Q: The target is an HK97 gp10 family phage protein from Mycobacterium.

Target sequence: MNRGLIALRDNVGDLKDDYDRTINSIMGLTAVDGAEYMKDRARWRDDTGNRKDRVPGAARAGLNTSTDLKGTHKVIRFAHGVDYGIWLEIKNNGKWQIIMPAVAEMGKRLMKNLRGSLSQVRKNAGR

Starting minibinder: MSKKEDKSFIIDLPKDGGILLLRPPKYKSDDPEDRKNYKKLKKKLEKLSKKFIKESLKEIKKLQ

This is the structural model for those sequences.
């Protein structure tokens, strides 16, 4: 292996680490944005008047995201925190659905932000 | 632990950081109407996932 191939291999490794840190940061921020998006836009009313079989606001408050960024598959999880949450997604022809719109919007934001930030990482590395 | 992941909608970014995949939660029900509505949900998510795959491939080409 000549010196040019060794130098290129080392530069690719450094660039990979910068990409990884950038991707992790953006996915973490996207997960936070996703949780707030869901809570802000869920269309159901938290106050149902005289409904005593529900805790006001529990479905909205329980909307959450989490991440797993340690492996080669990096994931954002979007979930309901109440047991009946899946029914909000599927019943009434999706009238109360919130996670599908959030996944659509956050996926779009993620692609946009990844493109912009990865371009900046390449510029900083002189590529 | 894996049960929580099963109940989640997933945005998945596999190796090389370029392709977004979407995965639905697992869901079972004895109610035929719920099963039908869940199939509709999965189909909608699959359509969205195919759109994101195409857009992800475009973005990868722009970085190369």
């Amino acid at each position: 292996m000549n010196r040019g191939l060794i130098a290129l291999r080392d530069n690719v490794g450094d660039l990979k680490d910068d990409y990884d840190r950038t991707i992790n940061s953006i996915m973490g921020l996207t997960a936070v944005d996703g949780a707030e998006y869901m809570k802000d836009r869920a269309r159901w009313r938290d106050d149902t008047g005289n409904r005593k079989d529900r805790v006001p606001g529990a479905a909205r408050a329980g909307l959450n995201t989490s991440t797993d960024l340690k492996g080669t598959h990096k994931v954002i999880r979007f979930a309901h925190g109440v047991d009946y949450g899946i029914w909000l997604e599927i019943k009434n022809n999706g009238k109360w659905q919130i996670i599908m719109p959030a996944v659509a919007e956050m996926g779009k934001r993620l692609m946009k932000n990844l493109r912009g930030s990865l371009s900046q990482v390449r510029k900083n590395a002189g590529r | 632990m894996s049960k929580k992941e099963d109940k989640s909608f997933i945005i998945d970014l596999p190796k090389d950081g370029g392709i977004l995949l979407l995965r639905p939660p697992k869901y079972k029900s004895d109610d035929p109407e719920d099963r039908k509505n869940y199939k509709k949900l999965k189909k909608k998510l699959e359509k969205l996932s195919k759109k994101f795959i195409k857009e992800s491939l475009k973005e990868i080409k722009k970085l190369q």

A: All structures and changes in binding described here are computed predictions, not measurements.

Q: The first round is K15T, in a binder loop. The lysine makes a backbone-to-backbone hydrogen bond with target T72. What happens?

A: The predicted effect is positive, and K15T enters the working design. Threonine keeps that bond, adds another to the backbone of T72, and packs against target T72 and K74. Its short, hydroxyl-bearing side chain probably helps fasten the loop.

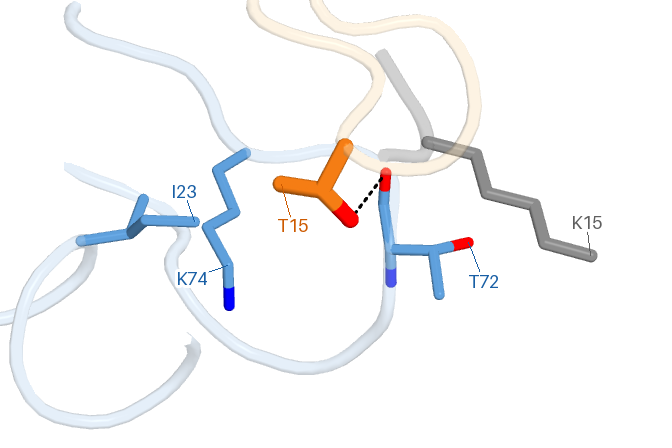
K15T beside target I23, T72 and K74, with the old side chain gray, the new one orange and target residues blue. Each close-up shows one of several predicted models, with close polar atoms joined by dashes; the discussion ignores those that don't recur across predictions.

Q: What about L63E, at the end of the binder's second helix, where leucine grazes target R122?

A: It is predicted to bind worse and is dropped. Glutamate only brushes target R115 and R122, forming no salt bridge, and binder T15 stops packing on target T72. The contacts give no clear cause.

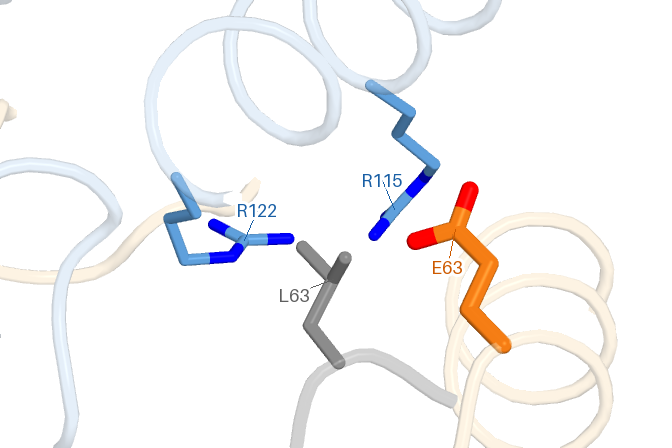
L63E with target R115 and R122.

Q: Earlier in that helix, L41 rests against target I90 and M100. How does L41S fare?

A: It is far inferior by the score, and no reliable pose emerges. Small, polar serine presumably cannot cover this hydrophobic patch.

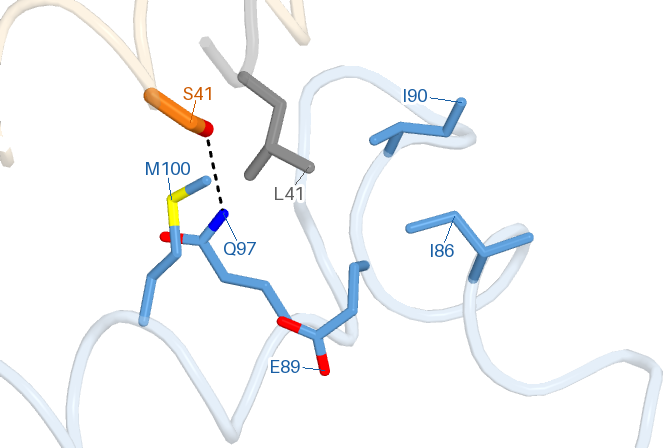
L41S near target I90 and M100.

Q: D34, in the same helix, packs on target I90 and forms a salt bridge with K91. What does D34Q do?

A: It is expected to hurt. Glutamine lies against target W87 instead, and being neutral it gives up the salt bridge, a likely cost.

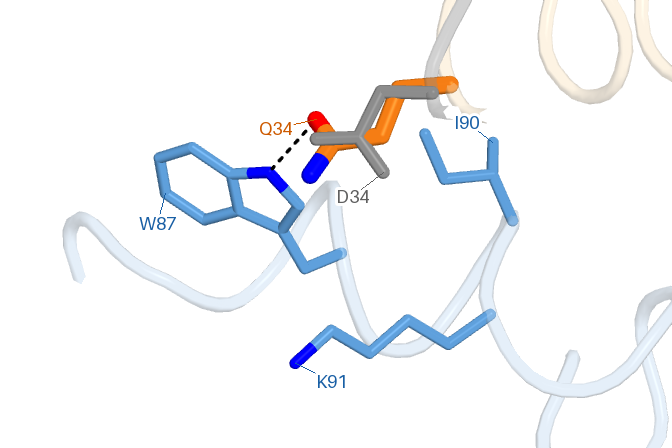
D34Q with target W87, I90 and K91.

Q: And L41K, replacing the leucine that covers target I90 and M100?

A: The predicted effect is strongly negative, again without a trustworthy pose. Lysine is long enough but brings a charge. Together with serine, it suggests that this site needs a nonpolar side chain.

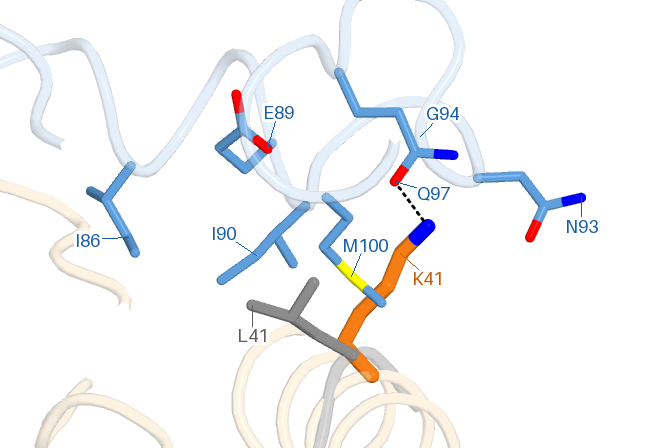
L41K near target E89, I90 and M100.

Q: P14, at the end of the binder's first strand, only lightly touches target T72 and H73. What comes of P14N?

A: It is superior by the score and joins K15T in the working design. Asparagine itself just skims target T72. Binder D16 now packs on T72 in place of T15, and binder L22 leaves target V103. The loop may settle more comfortably, though the contacts do not establish why.

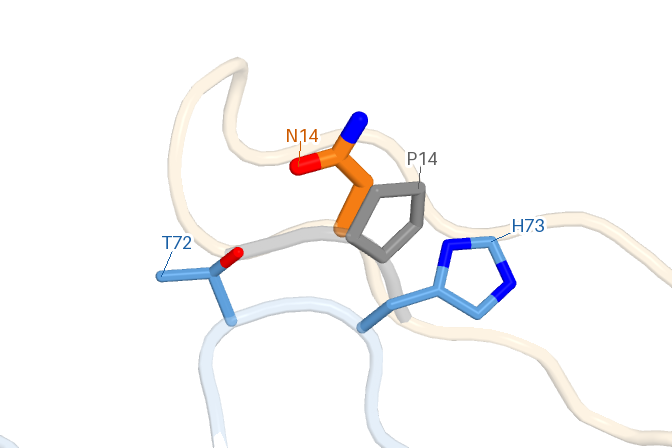
P14N beside target T72 and H73.

Q: F9, in that strand, pairs its backbone with target F78 and packs on E89, I99 and M100. What about F9W?

A: Predicted binding is about unchanged, so phenylalanine stays. Tryptophan keeps the pairing and the contacts with target E89 and I99, but loses M100. The site appears to accept a larger ring without rewarding it.

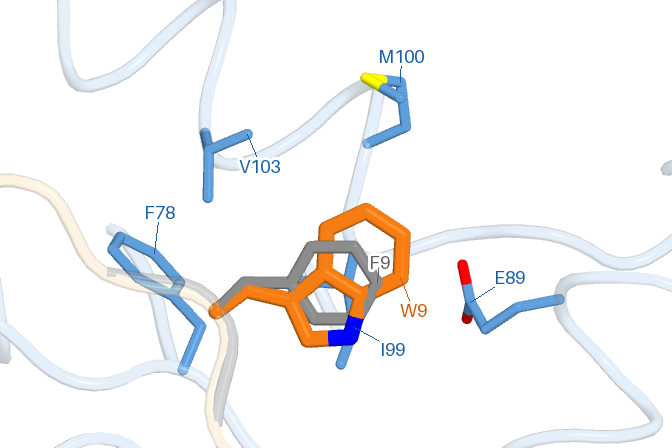
F9W among target F78, E89, I99 and M100.

Q: Just before the strand, loop residue S8 lies against target R77. How does S8Y do?

A: It is predicted to bind much worse. Tyrosine reaches target A79 as well as R77, and other contacts appear, but binder I11, L41 and F52 lose their packing on target V103, I90 and A104, respectively. The bulky ring may disturb the hydrophobic fit farther along.

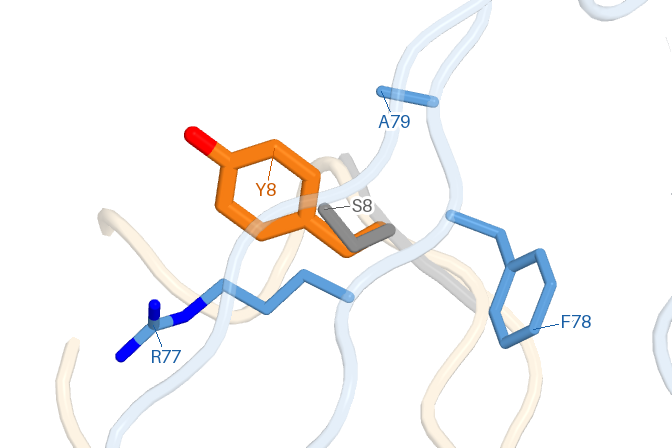
S8Y with target R77, F78 and A79.

Q: L20, on the binder's second strand, packs against target L110 and M111. What follows from L20D?

A: It is expected to hurt badly. Aspartate leaves both partners and barely reaches target H73, while binder T15 loses its added hydrogen bond to T72. A carboxylate is probably a poor match for this greasy helix face.

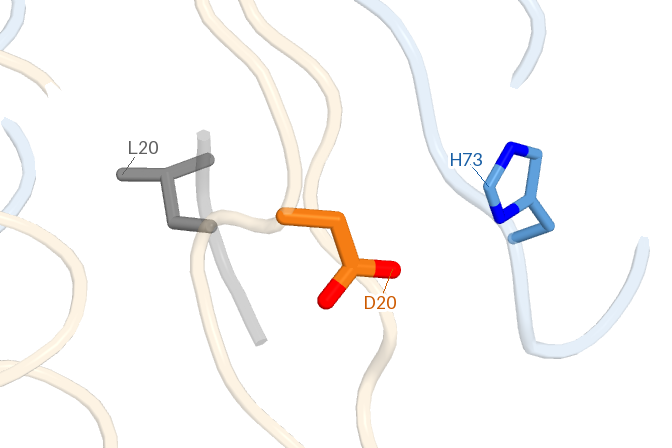
L20D with target H73.

Q: I11, in the first strand, pairs with the backbone of target I76 and packs on F78, V103 and M106. And I11Y?

A: The predicted effect is sharply negative. Tyrosine still touches target F78 and V103 but loses M106 and the backbone bond. It seems too large to fit while the strands stay paired.

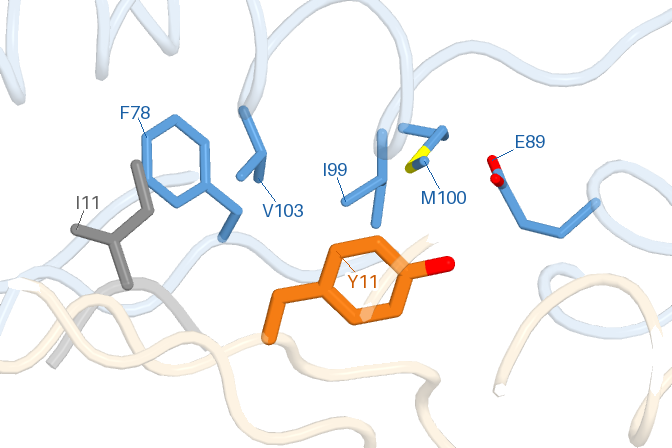
I11Y near target F78, M100 and V103.

Q: Loop residue D16 sits against target T72. What does D16P bring?

A: It is far inferior by the score. Proline still packs on target T72, so the contacts do not account for this. Its ring may restrict the loop's shape, or the lost charge may matter.

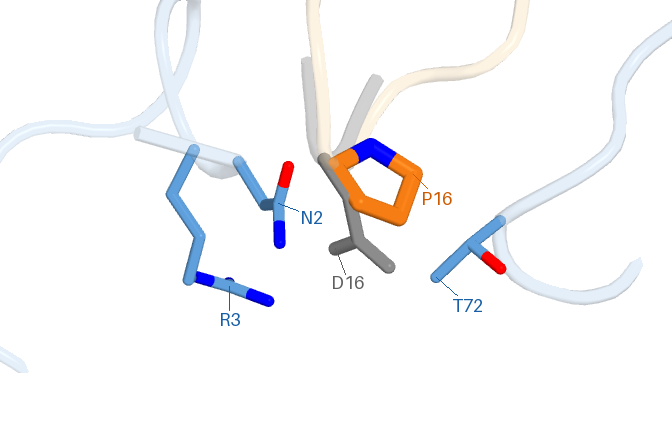
D16P with target N2, R3 and T72.

Q: What if L20, the leucine on target L110 and M111, undergoes L20F?

A: Predicted binding is much worse. Phenylalanine keeps both partners and adds target G107, but binder I11 loses target M106 and binder L41 loses M100. With aspartate also disfavored, the site seems to need leucine's size as well as its hydrophobicity.

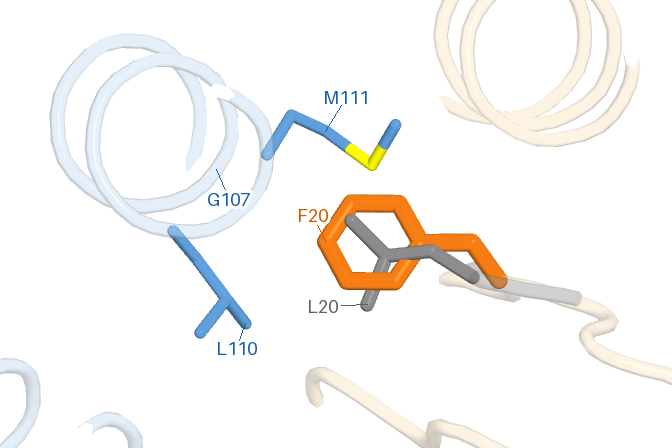
L20F against target G107, L110 and M111.

Q: N14 makes only glancing contact with target T72. How does N14T compare?

A: It is expected to hurt. Threonine packs on target H73 and V75, and the pose shifts, with binder F9 pairing to target H80 instead of F78. A branched residue here may encourage a less favorable alignment of the strands.

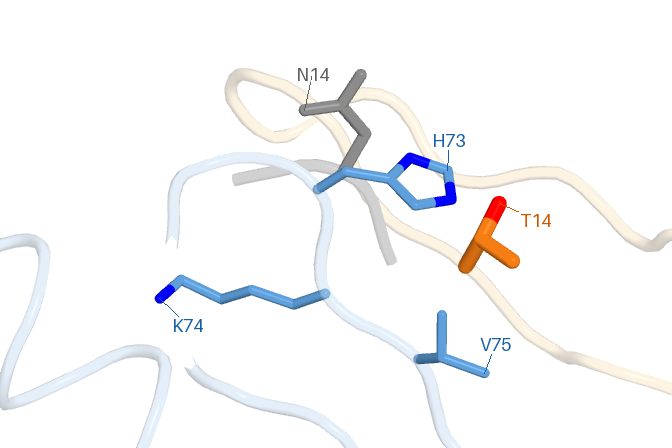
N14T with target H73, K74 and V75.

Q: Y27, in a binder loop, packs on target I86 and I90. What is the outcome of Y27K?

A: It is predicted to bind far worse. Lysine finds no lasting contact, the binder moves, and its F9 loses the pairing with target F78. The tyrosine ring likely anchors this side by covering the isoleucines.

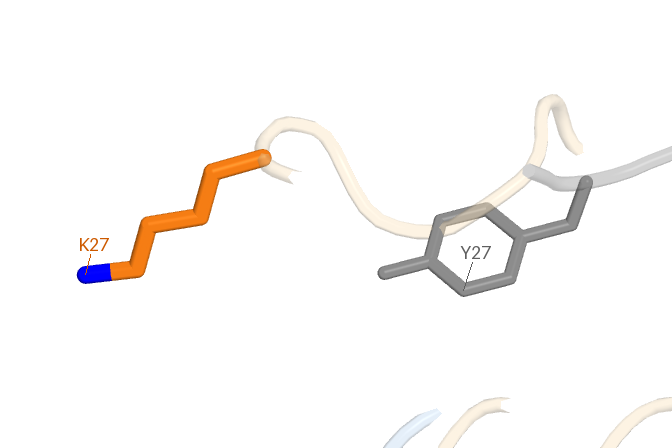
L63 aside, the replacement shown is Y27K, with no target residue close enough to draw.

Q: L63E comes up again, now with P14N present and the leucine grazing target S119 and R122. What happens?

A: The predicted effect is roughly neutral, and leucine remains. Glutamate forms a salt bridge with target R122, while binder I10 loses contact with target R77. Neither round with L63E shows a benefit, perhaps because charge pairs at an exposed helix end are worth little.

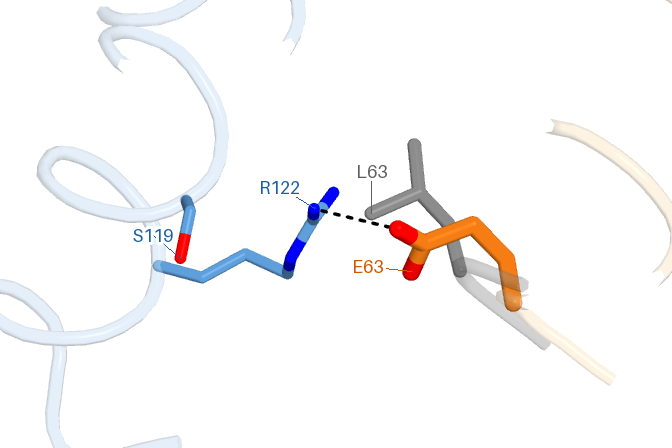
L63E beside target S119 and R122.

Q: D12, in the first strand, hydrogen-bonds to target H73 and packs on V75. What about D12V?

A: It is far inferior by the score. Valine keeps the packing on target V75, but its side chain cannot hydrogen-bond to H73, which probably contributes.

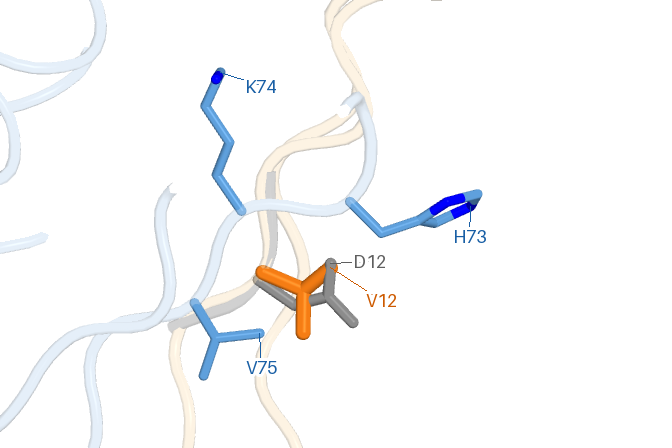
D12V with target H73, K74 and V75.

Q: And D34W, at the aspartate that touches target I90 and bridges to K91?

A: The predicted effect is heavily negative. Tryptophan packs on target I86, W87 and I90, but the salt bridge goes, the pose shifts, and binder D12 loses its bond to target H73. As with glutamine, new packing apparently cannot make up for the missing charge.

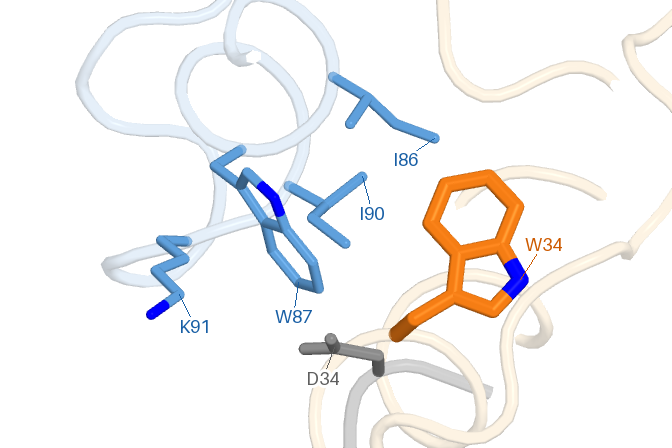
D34W among target I86, W87, I90 and K91.

Q: T15 hydrogen-bonds to the backbone of target T72 and packs on I23 and K74. How does T15W fare?

A: It is predicted to bind worse. Tryptophan touches target I23, M27, K74 and L114, but its backbone pairs with K74 instead of T72, and binder F9 slides from target F78 to H80. Accommodating the ring seems to pull the strand out of register.

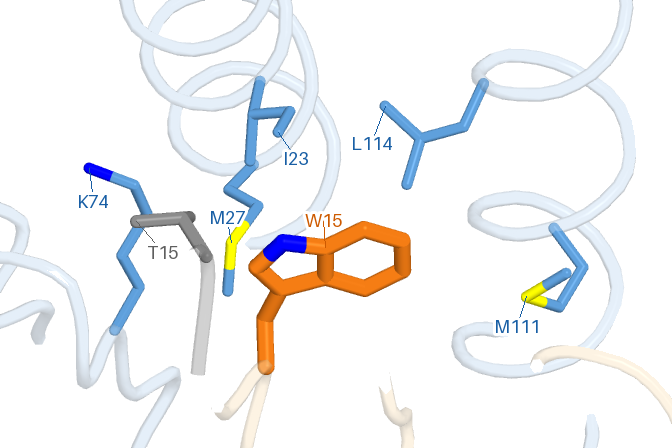
T15W with target I23, M27, K74 and L114.

Q: What does D12N do to the aspartate that bonds to target H73 and rests on V75?

A: It is expected to hurt greatly. Despite its similar shape, asparagine loses the hydrogen bond and only brushes target H73, K74 and V75. Valine and asparagine both remove the carboxylate, suggesting that this group is what matters.

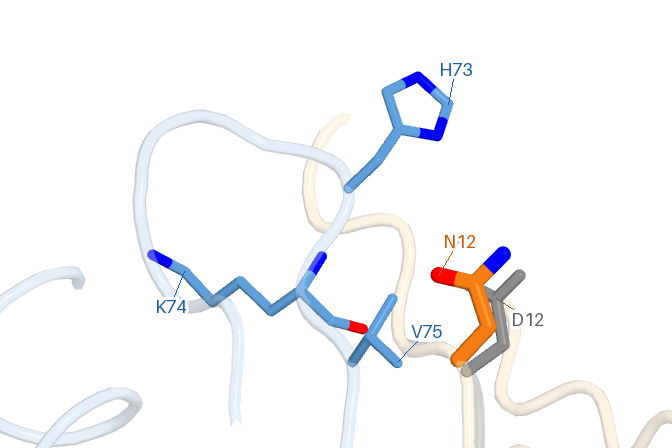
D12N beside target H73, K74 and V75.

Q: Which design is best overall?

A: The one carrying K15T+P14N, which is predicted to bind far better than the start and has a confidently modelled interface.

Final sequence: MSKKEDKSFIIDLNTDGGILLLRPPKYKSDDPEDRKNYKKLKKKLEKLSKKFIKESLKEIKKLQ

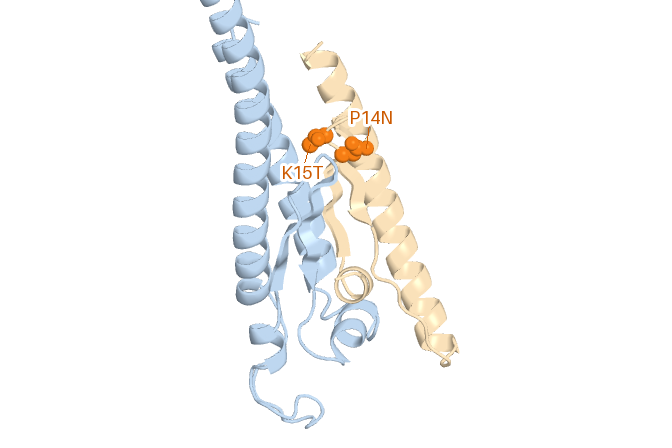
The final complex, with the target pale blue, the binder pale orange and the replaced side chains as orange spheres.

Q: What does this target want from a binder?

A: The predictions favor a strand paired along the target's own, with binder F9, I11 and L13 bonded to the backbones of target F78, I76 and K74. At its end they favor asparagine at binder position 14 and threonine at 15, which holds target T72.

Nonpolar packing carries much of the rest: an aromatic ring at binder position 9, isoleucine at 11, leucine at 20 against target L110 and M111, tyrosine at 27 over target I86 and I90, and leucine at 41 on target I90 and M100. Aspartates are preferred at binder positions 12 and 34, facing target H73 and K91. Binder F52 on target M111 and the salt bridge from binder E59 to target R115 also feature, though neither is varied here.

The predictions disfavor polar or charged replacements on the hydrophobic patches, removing either of those aspartates, proline at binder position 16, and bulky rings at 8, 11, 15, 20 and 34. Extra local contact is not favored when it comes with a slipped strand or lost packing elsewhere.